Scientist: An arginine stands out on the exposed strand of our target, the acyl-CoA thioesterase YbgC from Pseudomonadota.

The target sequence is: MSRVPGVNFVLPIRVYYEDTDAAGVVYYASYLKFLERARTEWLRALGYEQRRLAGDFGVAFVARSISAEYLKPALLDDLLNVSSTIESVGRVQVVFGQNVLRESAQGVELLLTAKMRVACVDSARMKAAAMPEDVFQTFRILTSNRTGNRA

The starting minibinder, 63 residues long, is: SIEYKLQVKRKGNKLKFEIELDDGEVVIFDFKFSGKFSEEEIKKIIKRSKKEVVEYFKKIYGQ

Predicted structure:
Amino acid sequence: MSRVPGVNFVLPIRVYYEDTDAAGVVYYASYLKFLERARTEWLRALGYEQRRLAGDFGVAFVARSISAEYLKPALLDDLLNVSSTIESVGRVQVVFGQNVLRESAQGVELLLTAKMRVACVDSARMKAAAMPEDVFQTFRILTSNRTGNRA
Amino acid sequence: SIEYKLQVKRKGNKLKFEIELDDGEVVIFDFKFSGKFSEEEIKKIIKRSKKEVVEYFKKIYGQ
């Protein structure tokens, strides 16, 4: 995987029995887990494993809000592509845009679209904390590259 | 662990979970479900979503 960060990140996820109800339909909270995995794997690709954030910087990223629209159900055995972009970043929070897409012989279907507000918190108190400078600058670059240079 | 209060609000095809932490911080999960859902389907979704959102929150904040 390239060390140069991309402006978006895609994580493929196969839907397993554990993700679904008895009828093979994905539980709504499973989408929250899929979205979290995608954000976590993007941070890993950028060099920021969860243990490193907690151990070296004393911080964690926690969900503060999600605004999501569920358009179509995901089903057992579906191959999902969870895409993530960074829409904005401040010193203590970051907003991700995330989509869940199903890939099949019929093409690509949008199943869910979401905006996820994530706060940087100190690990001990779970109170807002400034994100590590390297992380903040990385997120700024990814945000700027997605929206273009504004001057 | 973190003490919390959960409120669930539903209006039509929108479902909002508000989780108030003991320091006054509010965590919000706001869902919109497109398409046609029967009242029974909505009740099932609310029941499952409430349980699952609480479990997800406890893993994030209670760990």
């Amino acid at each position: 995987m390239s060390r140069v960060p991309g402006v978006n990140f895609v994580l493929p996820i196969r839907v397993y029995y554990e993700d679904t109800d008895a009828a093979g339909v994905v539980y709504y909270a499973s989408y929250l887990k899929f979205l979290e995995r995608a954000r976590t794997e993007w941070l890993r690709a950028l060099g920021y494993e969860q243990r490193r954030l907690a151990g070296d910087f004393g911080v964690a990223f926690v969900a503060r809000s999600i605004s999501a629209e569920y358009l179509k159900p995901a089903l057992l055995d579906d191959l999902l592509n969870v895409s993530s972009t960074i829409e904005s970043v401040g010193r203590v929070q970051v907003v991700f845009g995330q989509n869940v897409l199903r890939e099949s012989a019929q093409g690509v279907e949008l199943l869910l679209t979401a905006k996820m507000r994530v706060a940087c918190v100190d690990s001990a108190r779970m109170k807002a904390a400034a994100m590590p400078e390297d992380v903040f600058q990385t997120f700024r670059i990814l945000t700027s590259n997605r929206t273009g240079n504004r001057a | 662990s973190i003490e919390y209060k959960l409120q669930v609000k539903r209006k039509g095809n929108k479902l909002k979970f508000e989780i108030e932490l003991d320091d006054g911080e509010v965590v919000i999960f706001d869902f919109k479900f497109s398409g046609k859902f029967s009242e029974e389907e909505i009740k099932k979704i609310i029941k499952r979503s409430k349980k699952e959102v609480v479990e997800y929150f406890k893993k994030i904040y209670g760990q």

How does it meet that arginine?

Colleague: Binder residues Glu25, Val27 and Tyr61 surround it, at target position 64. The binder's third strand pairs with the target's strand from Arg64 to Tyr70, while its helix lies against target Tyr27, Tyr28, Ala29 and Leu32. All structures and outcomes here come from comparing computed predictions, not from measurements.

Scientist: What comes of mutating the binder's arginine 10 to histidine and tyrosine 56 to phenylalanine?

Colleague: Predicted binding is stronger, and this variant becomes the running best. Position 10 makes no lasting target contact either way. On the helix, Phe56 keeps target Leu32 and adds Glu36. Losing the hydroxyl may help the ring settle, though neither mutation is tested alone.

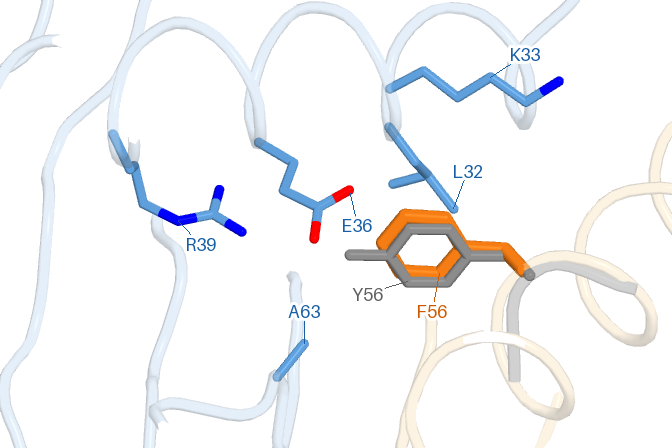
Tyrosine 56 to phenylalanine, with the old side chain gray, the new one orange, and target residues including Leu32 and Glu36 blue. Only one of the repeated predictions is pictured each time, with dashes for its possible hydrogen bonds; a bond that most other predictions lack is treated as absent in the text.

Scientist: And glutamate 25 to alanine with lysine 32 to arginine?

Colleague: That ranks worse than the running best. Arg32 preserves the strand's contacts, but Ala25 loses the salt bridge to target Arg64 and hardly reaches it, which is the likelier cost.

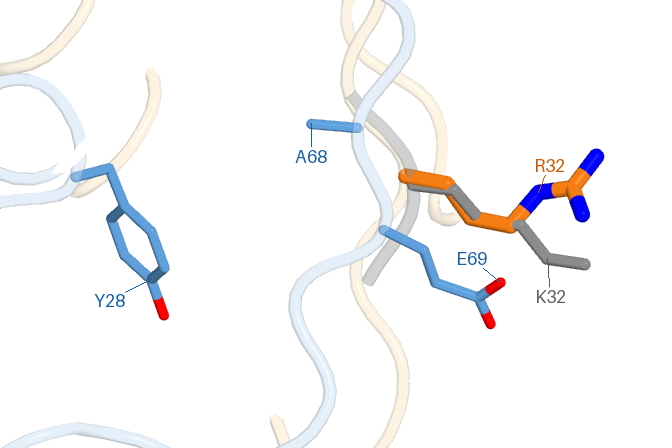
Lysine 32 to arginine, near target Ala68 and Glu69.

Scientist: What about glutamate 25 to leucine and serine 34 to methionine?

Colleague: Predicted binding is far weaker. Leucine cannot replace the salt bridge to target Arg64, and methionine adds bulk to a loop beside target Tyr70 and Leu71. The binder has no reliable placement, so the cause stays uncertain.

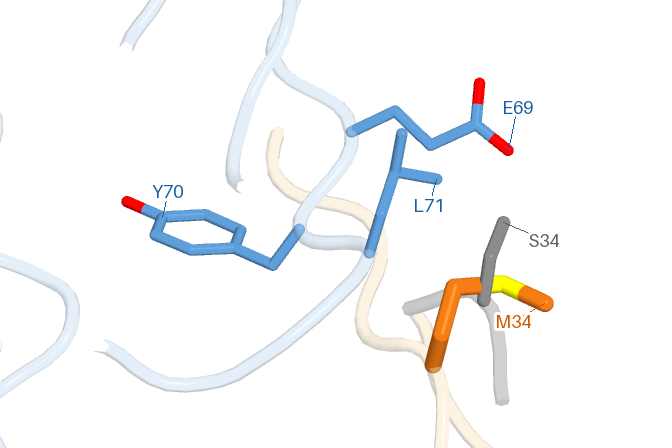
Serine 34 to methionine, near target Tyr70 and Leu71.

Scientist: Glutamate 25 to histidine, with phenylalanine 56 to leucine?

Colleague: This is expected to be a much weaker binder. It removes both the acid facing target Arg64 and the ring against target Leu32 and Glu36. Either could matter, but the new contacts are too uncertain to read.

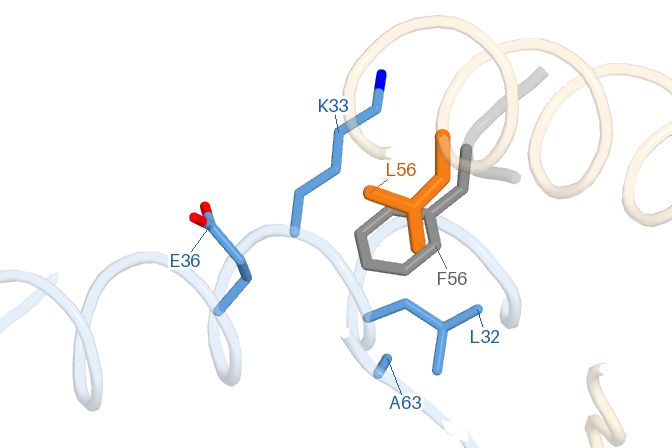
Phenylalanine 56 to leucine, near target Leu32 and Glu36.

Scientist: How do phenylalanine 33 to aspartate and glutamate 52 to valine fare?

Colleague: They are predicted to destabilize the complex. Val52 still touches target Ala29. Asp33 stays against target Tyr28 and Tyr70, even hydrogen bonding to Tyr28, but a small charged group probably suits those rings less than phenylalanine does. Binder Ser34 also loses target Leu71.

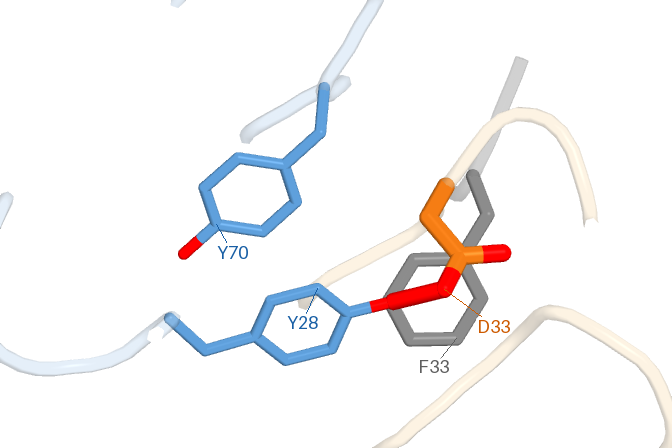
Phenylalanine 33 to aspartate, beside target Tyr28 and Tyr70.

Scientist: And glutamate 52 to aspartate with tyrosine 61 to valine?

Colleague: Predicted binding is reduced. Asp52 keeps target Ala29. At the helix end, Tyr61 lies against target Val62, Arg64 and Met126 and hydrogen bonds to Arg64 and the Ala63 backbone. Valine scarcely reaches any of them, a plausible reason for the drop.

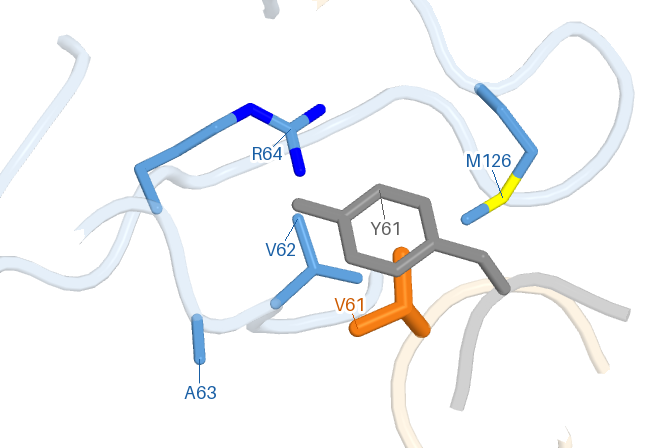
Tyrosine 61 to valine, near target Val62, Ala63, Arg64 and Met126.

Scientist: What of valine 27 to tryptophan and glutamate 52 to phenylalanine?

Colleague: The variant ranks far worse. The original residues rest on target Arg64 and Ala29, respectively. Large rings might crowd those spots, but no dependable arrangement emerges to confirm it.

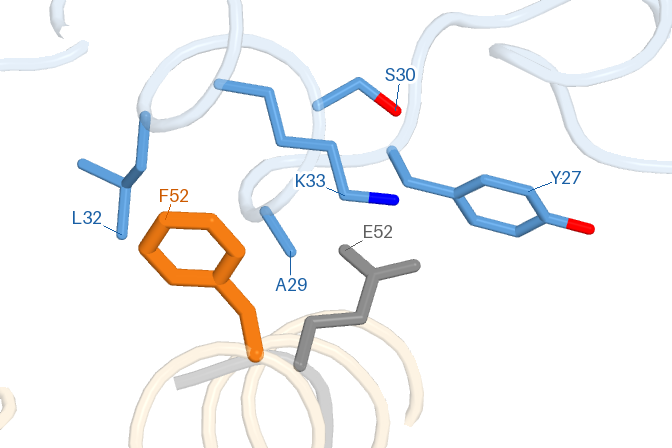
Glutamate 52 to phenylalanine, near target Tyr27 and Ala29.

Scientist: Phenylalanine 29 to tryptophan, plus lysine 32 to methionine?

Colleague: Predicted binding is weaker. Both strand positions keep their target partners, Leu32 and Ile66 for Trp29, and Ala68 through Tyr70 for Met32. Methionine removes a positive charge near target Glu69, and binder Ser34 loses target Leu71, but the contacts give no clear explanation.

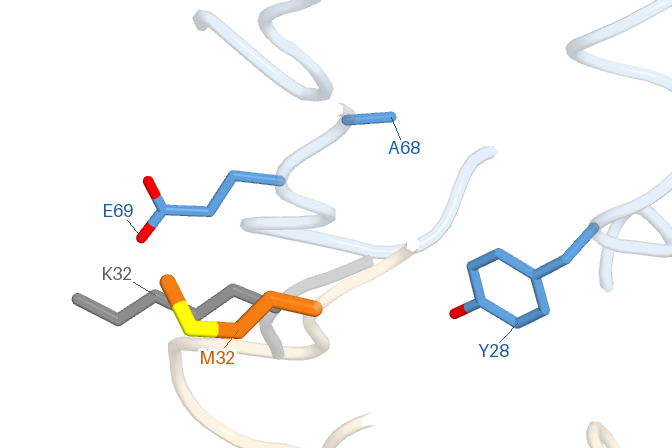
Lysine 32 to methionine, near target Ala68 and Glu69.

Scientist: What happens with isoleucine 28 to serine and phenylalanine 56 to histidine?

Colleague: A weaker binder is expected. Ser28 keeps the backbone pairing but loses packing against target Ser65, while His56 leaves target Leu32 and only grazes Glu36. Both smaller, more polar residues seem to sacrifice useful packing.

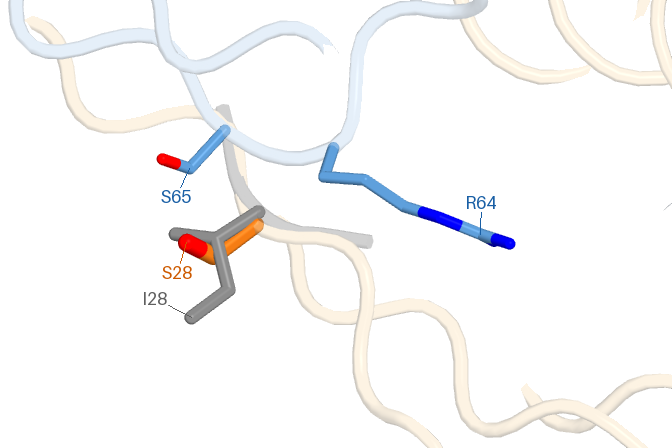
Isoleucine 28 to serine, beside target Arg64 and Ser65.

Scientist: And leucine 21 to tyrosine with glutamate 52 to aspartate?

Colleague: It ranks worse. Position 21, on the second strand, loses only a marginal touch on target Arg64, and Asp52 keeps target Ala29. The effect may be indirect, since binder Phe31 and Tyr61 lose packing against target Ala68 and Val62, respectively.

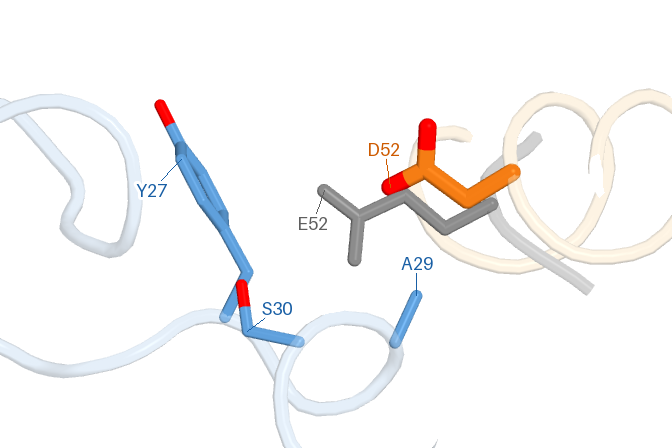
Glutamate 52 to aspartate, near target Tyr27 and Ala29.

Scientist: Leucine 21 to lysine, together with serine 34 to lysine?

Colleague: Predicted binding is essentially unchanged, so the running best stays. Lys21 makes no consistent contact. Lys34, like serine, touches target Leu71 and bonds to Tyr70 through its backbone, which may explain the tolerance.

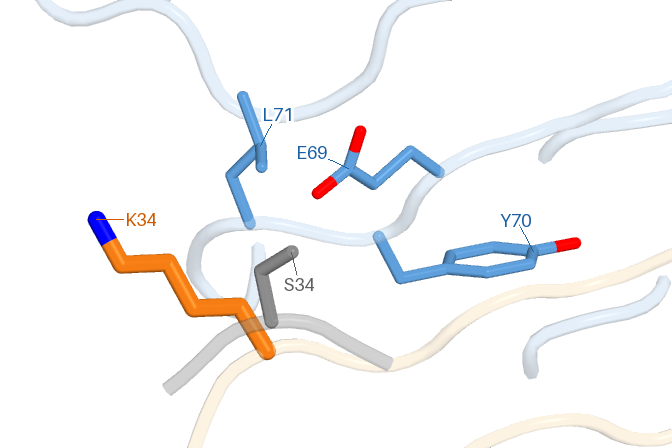
Serine 34 to lysine, near target Tyr70 and Leu71.

Scientist: What about arginine 48 to aspartate and serine 49 to asparagine?

Colleague: Predicted binding is greatly improved, and both helix mutations join the running best. Position 48 rests on target Tyr27 either way. Where Ser49 hardly reaches target Tyr28 and Ala29, Asn49 packs against both and hydrogen bonds to their backbone. The longer amide looks like the main gain, although Asp48 may contribute.

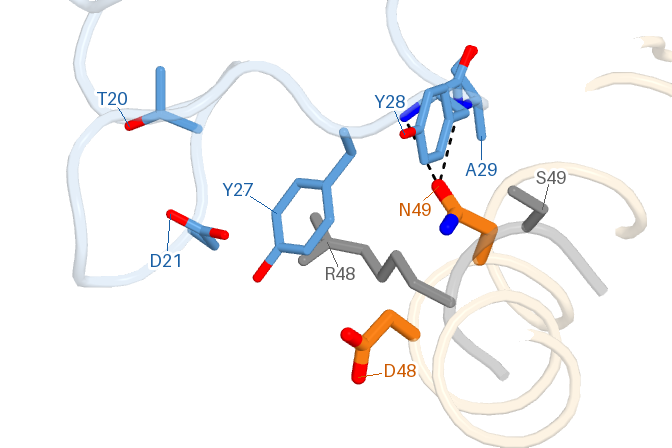
Serine 49 to asparagine and arginine 48 to aspartate, near target Tyr27, Tyr28 and Ala29.

Scientist: And aspartate 30 to isoleucine with glutamate 52 to leucine?

Colleague: The pair is predicted to stabilize the complex and is carried forward. Ile30 keeps the strand pairing and adds packing against target Ser67. Leu52 stays on target Ala29 and gains Tyr27, giving up a salt bridge that glutamate makes by now with target Lys33. Binder Phe31 shifts from target Leu32 toward Tyr28 and Ala29. Better-fitting nonpolar surfaces may outweigh the lost charge pair.

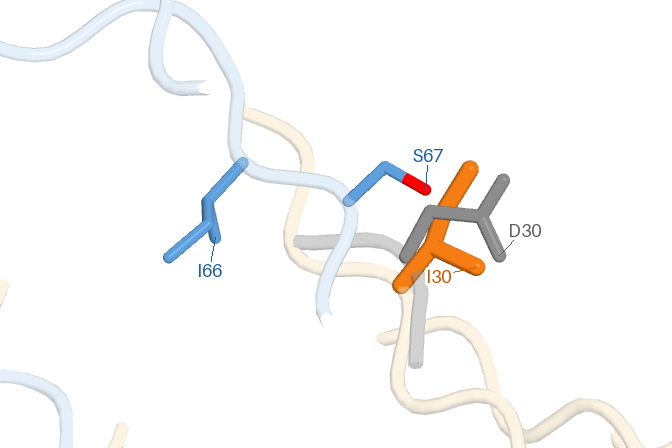
Aspartate 30 to isoleucine, beside target Ile66 and Ser67.

Scientist: How about aspartate 48 to isoleucine and phenylalanine 56 to tyrosine?

Colleague: That ranks far worse than the running best. It removes a charge beside target Tyr27 and restores the hydroxyl near target Leu32, Lys33 and Glu36. Without a trustworthy bound structure, neither mutation can be singled out.

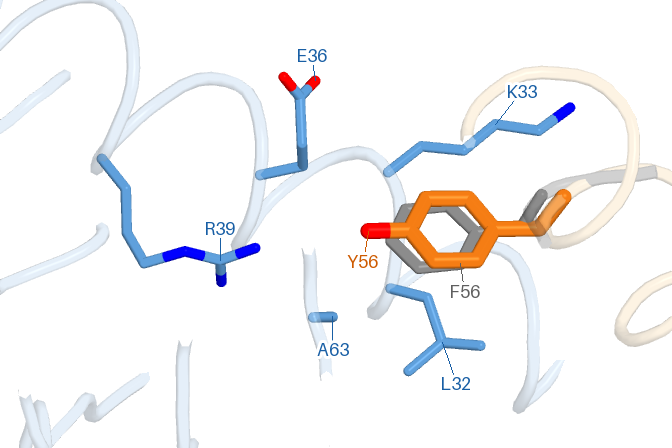
Phenylalanine 56 to tyrosine, near target Leu32, Lys33 and Glu36.

Scientist: Phenylalanine 29 to leucine, with valine 53 to leucine?

Colleague: Predicted binding is sharply reduced. Leu29 keeps target Ile66 but loses Leu32, while Leu53 on the helix now packs against target Ala29 and Leu32. The salt bridges from binder Asp23 to target Lys127 and binder Glu25 to target Arg64 disappear, suggesting that the repacking shifts the binder.

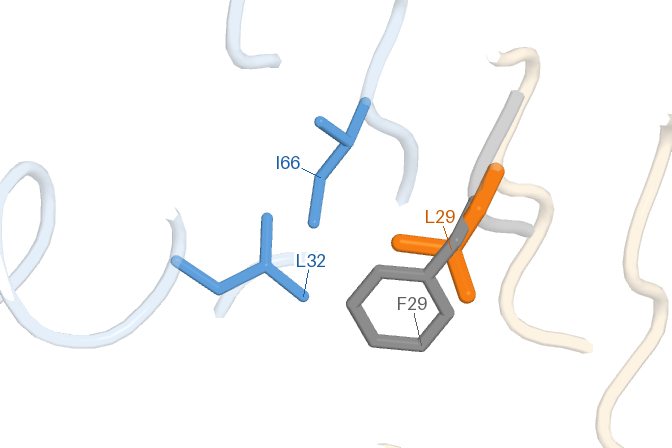
Phenylalanine 29 to leucine, beside target Leu32 and Ile66.

Scientist: And valine 27 to leucine with phenylalanine 31 to leucine?

Colleague: This variant is expected to be a weaker binder. Leu27 still meets target Arg64, but where Phe31 spans target Tyr28, Ala29 and Tyr70, Leu31 reaches only Tyr28, probably underfilling the space. The salt bridge to target Lys127 also goes.

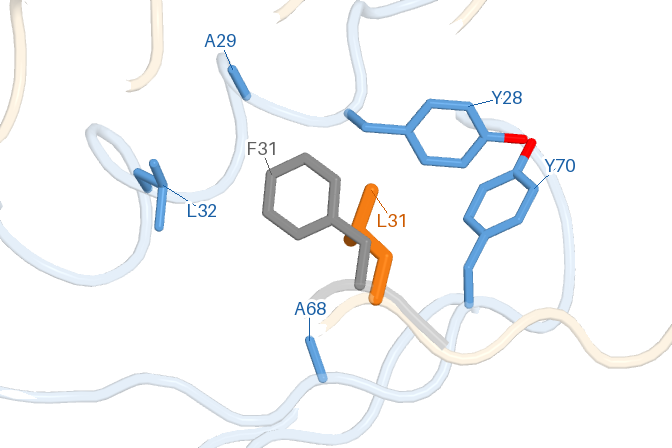
Phenylalanine 31 to leucine, near target Tyr28, Ala29 and Tyr70.

Scientist: What of lysine 44 to glutamate and phenylalanine 56 to tryptophan?

Colleague: They are predicted to destabilize the complex severely. Position 44 has no steady target partner before or after. Trp56 keeps target Leu32, reaches Ala63 and hydrogen bonds to Glu36, but no longer packs against Lys33 or Glu36. Binder Phe31 also loses target Ala29, so the larger ring may disturb the fit.

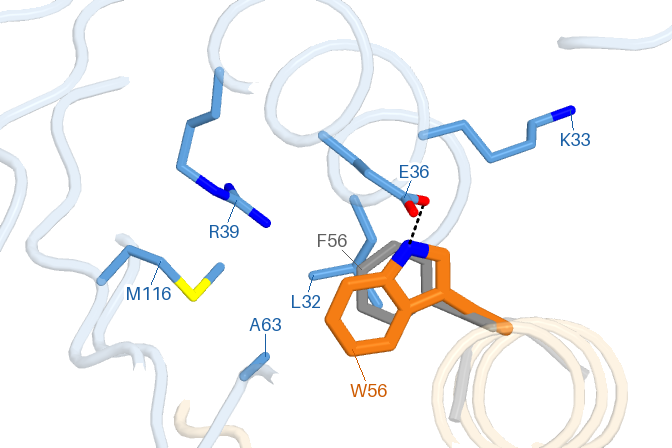
Phenylalanine 56 to tryptophan, near target Leu32, Glu36 and Ala63.

Scientist: Which design is best overall?

Colleague: The one combining arginine 10 to histidine, aspartate 30 to isoleucine, arginine 48 to aspartate, serine 49 to asparagine, glutamate 52 to leucine and tyrosine 56 to phenylalanine. It ranks far better than the start, and its interface is predicted with confidence.

Its sequence is: SIEYKLQVKHKGNKLKFEIELDDGEVVIFIFKFSGKFSEEEIKKIIKDNKKLVVEFFKKIYGQ

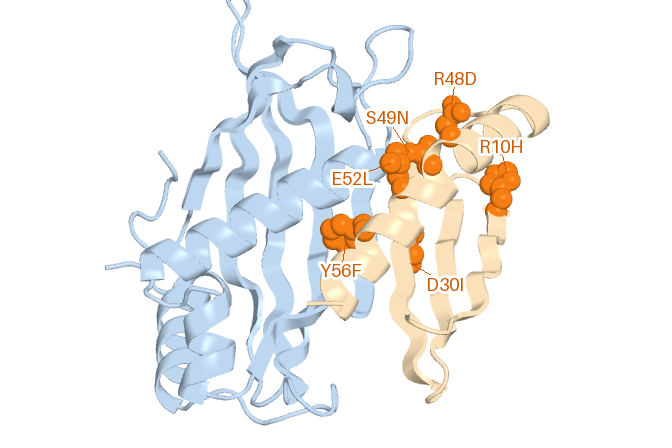
The final complex, with the target pale blue, the binder pale orange, and side chains that differ from the start as orange spheres.

Scientist: So what does this target want from a binder?

Colleague: The predictions favor a strand paired along target Arg64 to Tyr70, with phenylalanines at binder positions 29, 31 and 33 covering target Leu32, Ile66, Tyr28 and Tyr70, and isoleucine at 30 over target Ser67. They favor acids at binder positions 23 and 25, facing target Lys127 and Arg64. On the helix, they favor Asn49 and Tyr61 for hydrogen bonds to the target backbone, Asp48 and Leu52 beside target Tyr27, and Phe56 against target Leu32.

Because the mutations come in pairs, each single preference is an inference. Still, the predictions argue against removing the acid at binder position 25, shrinking the interface aromatics, or replacing Phe56, even with another ring.